The starting design is a 116-residue nanobody that sits across the strands and neighboring loops of its target, a DUF3108 domain-containing protein from Bacteroidaceae.

Target sequence: MKLKNLLLMGVMLIATSAVAQENCTFFFPNQEGQQVTRNCYTANGKLSSILVYRVDQVYDYPSGTEAIASYTFSNAAGKLINSGQMVARCNDGDFSMSMNGATTFPAAMDMMNTDVYMIGDLMNYPDAMSDPTDPDDDNEFDDATIRLYQKGNKNNRAEITLSDRRFVATESVDTPAGPFYCTKIKYDIDIWTPKGKIEGYGYEWYAPNIGIVRSEQYNKKNELQSYSVLEKIKK

Starting nanobody: QVQLQESGGGLVQAGGSLRLSCVASGRILGTKEMVWFRQAPGKERKFVAAIYYRATKYAESVKGRFTISRDNAKNTVHLQMNSLKPEDTAVYYCHSFDPKNREDYWGKGTQVTVSS

Predicted structure:
Amino acid sequence: MKLKNLLLMGVMLIATSAVAQENCTFFFPNQEGQQVTRNCYTANGKLSSILVYRVDQVYDYPSGTEAIASYTFSNAAGKLINSGQMVARCNDGDFSMSMNGATTFPAAMDMMNTDVYMIGDLMNYPDAMSDPTDPDDDNEFDDATIRLYQKGNKNNRAEITLSDRRFVATESVDTPAGPFYCTKIKYDIDIWTPKGKIEGYGYEWYAPNIGIVRSEQYNKKNELQSYSVLEKIKK
Amino acid sequence: QVQLQESGGGLVQAGGSLRLSCVASGRILGTKEMVWFRQAPGKERKFVAAIYYRATKYAESVKGRFTISRDNAKNTVHLQMNSLKPEDTAVYYCHSFDPKNREDYWGKGTQVTVSS
Repeated sequence: MKLKNLLLMGVMLIATSAVAQENCTFFFPNQEGQQVTRNCYTANGKLSSILVYRVDQVYDYPSGTEAIASYTFSNAAGKLINSGQMVARCNDGDFSMSMNGATTFPAAMDMMNTDVYMIGDLMNYPDAMSDPTDPDDDNEFDDATIRLYQKGNKNNRAEITLSDRRFVATESVDTPAGPFYCTKIKYDIDIWTPKGKIEGYGYEWYAPNIGIVRSEQYNKKNELQSYSVLEKIKK
Repeated sequence: QVQLQESGGGLVQAGGSLRLSCVASGRILGTKEMVWFRQAPGKERKFVAAIYYRATKYAESVKGRFTISRDNAKNTVHLQMNSLKPEDTAVYYCHSFDPKNREDYWGKGTQVTVSS
């Protein structure tokens, strides 16, 4: 066997292994028709709202996957607060998803209605989170900003920035939909409104192929403001 | 720097159709959210539709009648408006938000008039 032929086979195998170089963990539901429900609670455990995602379409391509999902955000009585579509992507090993419809900040609830729309970043997730006990810059993510507009008037806008986003742990989380092994992410949140700035921080627990299974939001006094938990999965 | 220009407005009979286009100068890829607003005389601008990648969002008043789409090769966003009603009469604006620079970009608008 010639070394030259082995190198050509190795190069051809590496080239044809482009699918094997896709190593993105998809932190969102990724099968058409799949539906997840997450219940949102006040700090004292009272149901305040319900967030439902349903995967409408999945597009596969050589460099990754894109899922388009419909979301609805309803109050505890089932009245629609907001709805739309969002995108989640794996592209060249990098996962990202849109912020719109994912956010259940208590301070933002009063600003949400069917006439509010959100414009903002994809939230990017680095592809290398190997050791949560070894903090460095590789565990930090880009900031993400979303603006809320009502009636298209600049004077009524709010701006939400998630900053200091970082991977902090992996751990199991029990939910009504079952137990999940999760990636835990921490972030700071600033909400700019015409009435002033609201500051806090939060945690999100992500399960592969499901998305957020738990979130918690805190004020700057370290008091829990709200949390959400995955209630059910339908296929 | 991004500049947006709308076209395709005009006068149309109720029940008719129009197709609006928004062409961006500068680089607007499928990575930026593009939004249509409308403003009736003496009223505030109101959200109509948005597109981000393949994800869409519509105002309740236009769901099922309007369709937003994107042609990335031409750096263009379209609004197909069917079953038009007199209350759809407005100036239609194309909008994008640049999160990095925290800047809004607006087109100059295109007039749509729906006669009864």

Numbering runs sequentially along each chain, with no antibody scheme. The binder's CDR2 loop lies against target residues E66, I68, Q85 and V87. CDR1 and two framework phenylalanines cover the target's Y117 and I119, while CDR3 reaches its D121, R147 and Y149. Every structure here is a computed model, and every outcome a prediction rather than a measurement.

Problem: Binder R54 rests against target Y59 and I68 and forms a salt bridge with E66. What does R54G do?

Solution: It is predicted to destabilize the complex severely, so the starting design remains the current lead. No reliable pose emerges. Glycine offers neither a charge nor a side chain to pack, and both losses may matter.

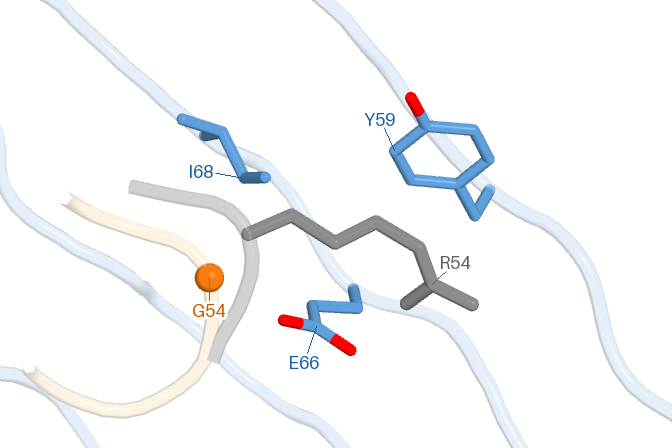
R54G beside target Y59, E66 and I68, with the old side chain in gray, the new residue in orange and the target's residues in blue. Throughout, dashed lines are the polar contacts of just the one model drawn; only those that persist from model to model count as bonds in the text.

Problem: In CDR3, binder R102 pairs with the negative charge of target E159. How does R102F fare?

Solution: A large destabilization is predicted, and the mutation is dropped. The binder's placement becomes uncertain, but a nonpolar ring plausibly suits this charged patch poorly.

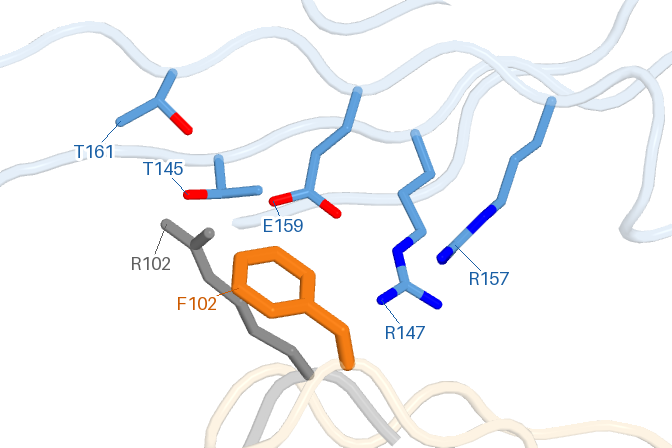
R102F, overlaid on the earlier design's pose, near target R147, R157 and E159.

Problem: Binder K57 touches target G84 and Y117 and hydrogen-bonds to N82 and the V116 backbone. What follows from K57P?

Solution: Proline is predicted to destabilize the complex and is not kept. It only grazes target Q85, and the binder's neighboring T56 loses two hydrogen bonds to that residue, one between backbones. Proline's rigid ring probably distorts this stretch of CDR2.

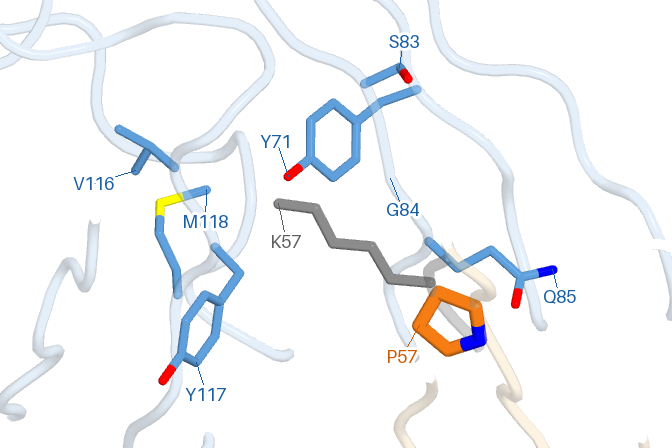
K57P with target G84, Q85, V116 and Y117.

Problem: Binder K57 therefore still lies against target G84 and Y117. What about K57W?

Solution: The complex is predicted to be far less stable, and lysine stays. There is no dependable pose to inspect, though tryptophan may simply be too bulky here.

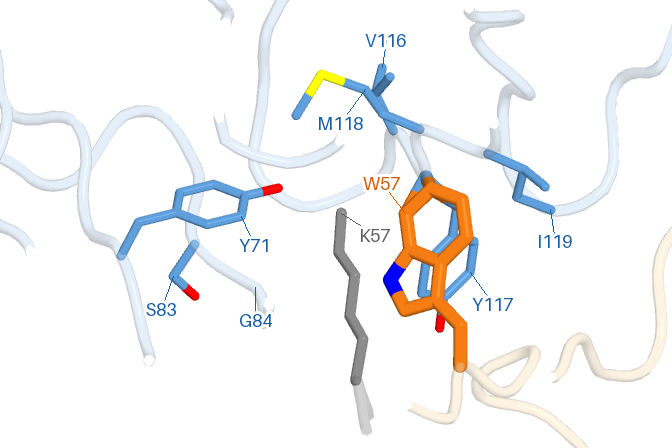
K57W with target Y71, G84, Y117 and M118.

Problem: Binder T56 hydrogen-bonds to target Q85, while binder D104 makes a salt bridge to target R147 and a hydrogen bond to Y149. What happens with T56Y and D104I together?

Solution: The pair is predicted to destabilize the complex greatly and is discarded. The modeled pose is unreliable. Both mutations replace small polar partners of the target with more hydrophobic groups, and this round cannot apportion the blame.

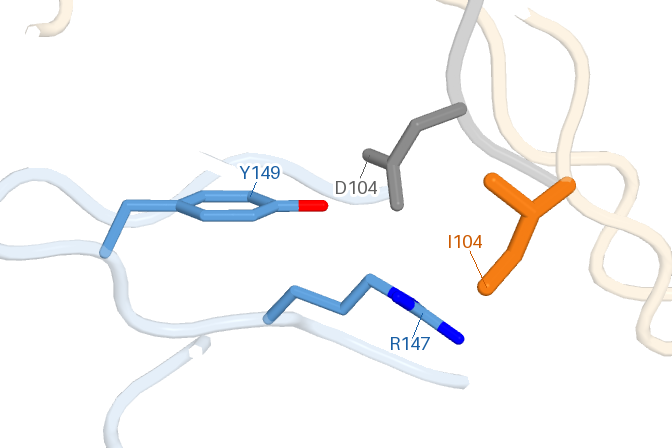
D104I beside target R147 and Y149.

Problem: Binder Y53 leans on target V87, R89 and L122. What is the effect of Y53F, which removes its hydroxyl?

Solution: Predicted stability is about the same, so tyrosine stays. Phenylalanine touches the same target residues, suggesting that the ring does the work.

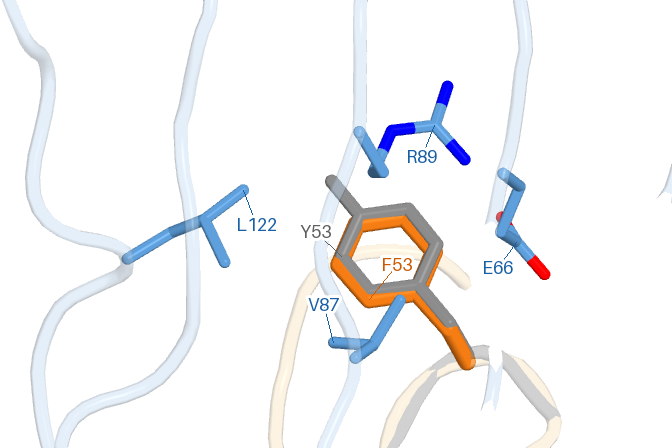
Y53F against target V87, R89 and L122.

Problem: Binder R54 spans target Y59, I68 and E66. How does R54M compare?

Solution: Methionine is predicted to destabilize the complex sharply and is rejected. Its contacts cannot be assigned with confidence. Since a long neutral chain fails as glycine did, arginine's charge pairing with target E66 is probably important.

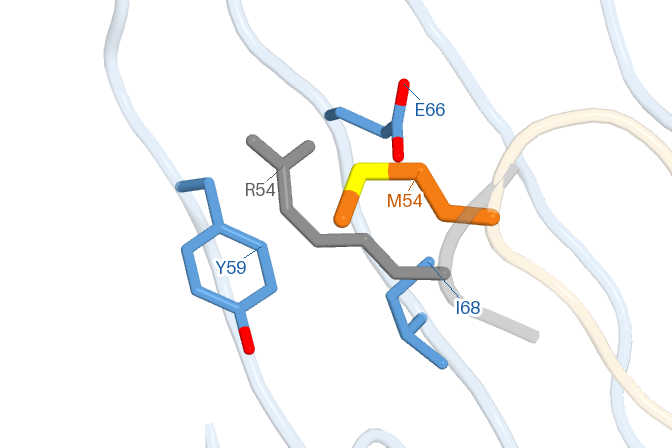
R54M beside target Y59, E66 and I68.

Problem: Binder P99 sits against G120 and D121 in a target loop. What does P99S bring?

Solution: It is predicted to stabilize the complex and joins the current lead. Serine hydrogen-bonds to target D121 and touches T145, while binder K32 gains a salt bridge to that same aspartate. These polar links may outweigh losses elsewhere, including the bond from binder K57 to target V116.

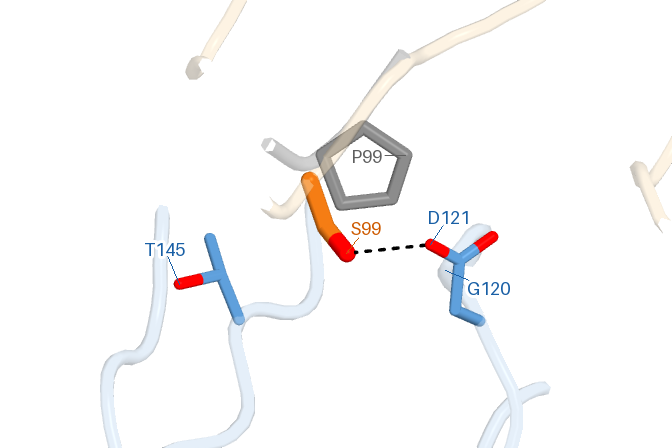
P99S with target G120, D121 and T145.

Problem: Binder T56 holds target Q85 through both backbone and side chain. What does T56M change?

Solution: The complex is predicted to be about as stable as before, and threonine is retained. Methionine keeps one hydrogen bond from its backbone to target Q85, so the threonine hydroxyl appears dispensable.

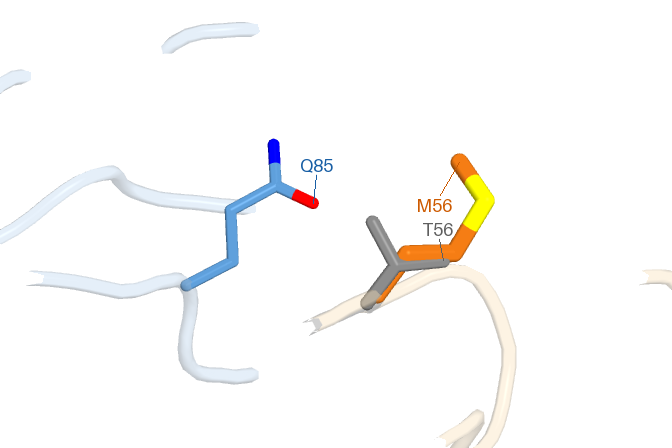
T56M next to target Q85.

Problem: In the current lead, binder E33 touches target I119, and binder K57 touches target Y117. How do E33T and K57Q fare together?

Solution: They leave predicted stability essentially unchanged, and neither is carried forward. Binder T33 keeps the contact with target I119 and adds hydrogen bonds to G120 and D121, while binder Q57 bonds to the backbone of target M118. The contacts do not explain why these additions bring no net gain.

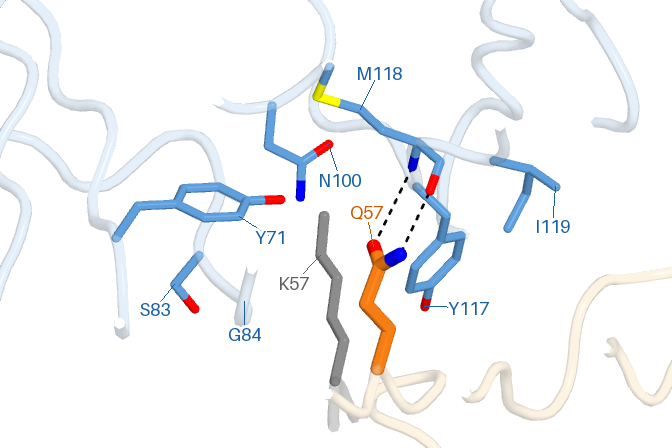
K57Q among target Y117, M118 and I119.

Problem: Binder D104 now forms salt bridges with target R147 and R157 and a hydrogen bond with Y149. What comes of D104Y?

Solution: This mutation is predicted to destabilize the complex strongly, so aspartate stays. Tyrosine touches and hydrogen-bonds to target R147, but the salt bridges and the bond to Y149 are gone. A negative charge seems necessary here, which also fits the round containing D104I.

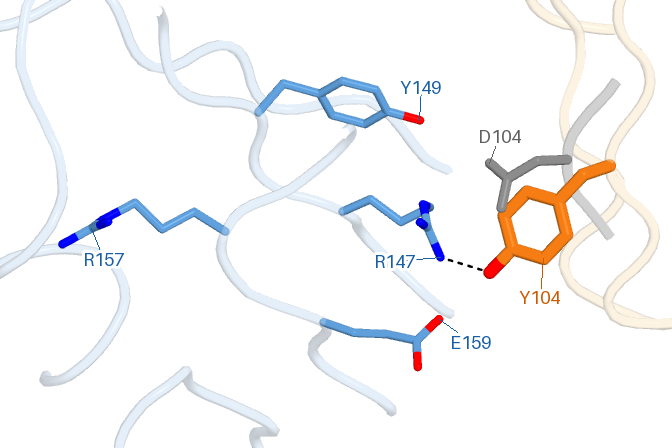
D104Y with target R147, Y149 and R157.

Problem: The ring of binder F97 lies on target T145 and R147. What does F97W do?

Solution: A more stable complex is predicted, and the current lead now carries P99S and F97W. Tryptophan keeps both contacts and extends to target I119, G120 and I146, so its larger ring likely covers this surface better. The binder's framework also engages target K154, through F37 and R45.

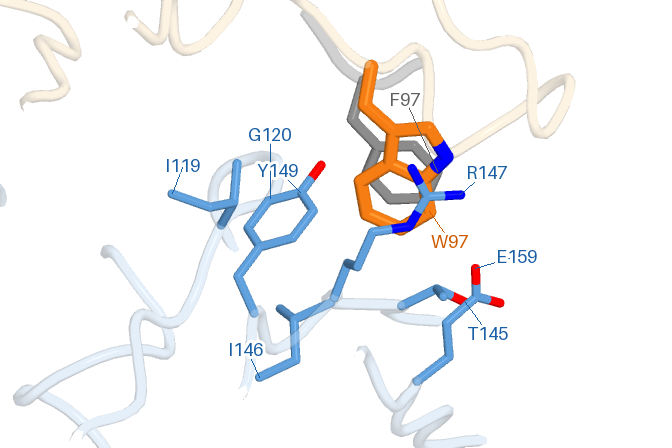
F97W with target I119, G120, T145, I146 and R147.

Problem: Binder W97 covers target I119, G120 and the strand from T145 to R147. What happens with W97E?

Solution: Glutamate is predicted to destabilize the complex, and tryptophan remains. The acid forms salt bridges with target R147, K154 and R157 and a hydrogen bond with Y149. These apparently fail to repay the lost packing and the cost of stripping water from charged groups.

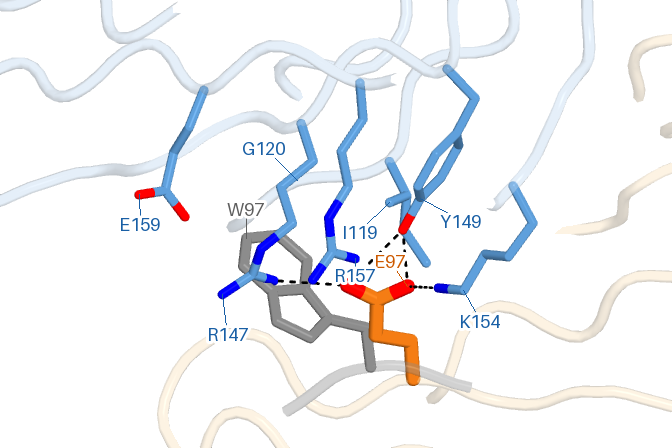
W97E with target R147, Y149, K154 and R157.

Problem: Binder K57 now hydrogen-bonds to the backbone of target M118. What does K57Q do alone?

Solution: Predicted stability holds roughly level, and the current lead keeps lysine. Glutamine makes the same bond, suggesting that this position needs no positive charge.

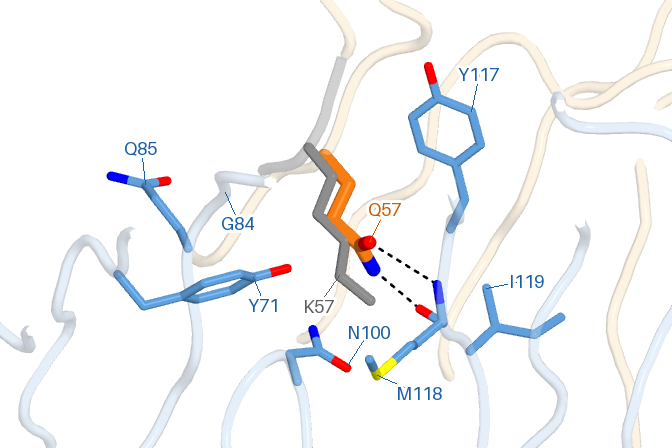
K57Q near target G84, Q85, Y117 and M118.

Problem: Binder Y52 touches target D121 and L122 and bonds to the L122 backbone. Binder R102 hydrogen-bonds to target T145 and pairs with E159. What do Y52L and R102D do together?

Solution: The combination is predicted to stabilize the complex, and both mutations are kept. Leucine nestles against target V87 and L122, while aspartate forms a salt bridge with target R147. Either the hydrophobic fit or the new charge pair could be responsible, as neither mutation is tested alone.

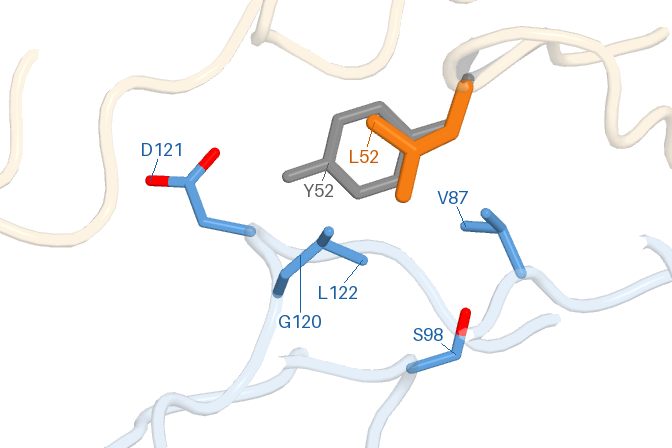
Y52L with target V87, D121 and L122.

The best design overall carries Y52L, F97W, P99S and R102D. Its interface is modeled with confidence, and its complex is predicted to be far more stable than the starting one.

Final nanobody: QVQLQESGGGLVQAGGSLRLSCVASGRILGTKEMVWFRQAPGKERKFVAAILYRATKYAESVKGRFTISRDNAKNTVHLQMNSLKPEDTAVYYCHSWDSKNDEDYWGKGTQVTVSS

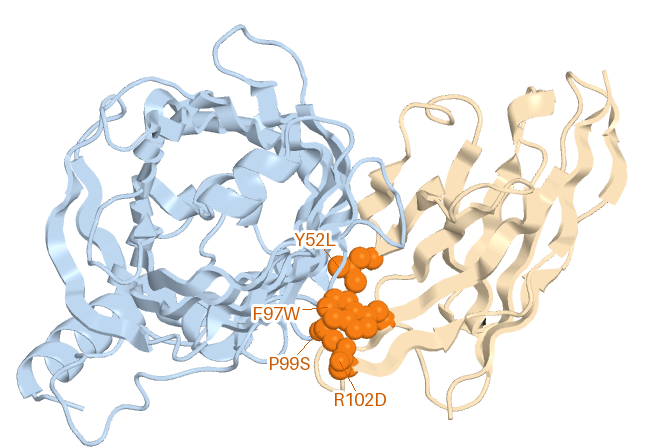
The whole final complex, with the target in pale blue, the binder in pale orange and the side chains that differ from the start as orange spheres.

In the binder's CDR3, the predictions favor a broad aromatic ring at 97, lying over target T145 to R147, and a small hydrogen-bonding residue at 99, facing target D121. They also favor aspartate at binder position 104, paired with target R147. Binder position 102 accommodates either charge, with aspartate preferred in combination with leucine at 52.

In CDR2, they favor arginine at 54 opposite target E66, and a backbone that can hydrogen-bond to target Q85. Binder positions 52 and 53 supply hydrophobic packing against target V87 and L122, with tyrosine or phenylalanine serving at 53. Binder position 56 tolerates threonine or methionine, and 57 suits a flexible polar chain such as lysine or glutamine.

The binder changes they disfavor are removing the charge at 54 or 104, placing phenylalanine at 102, putting proline or tryptophan at 57, and trading the ring at 97 for glutamate, even with the salt bridges it brings.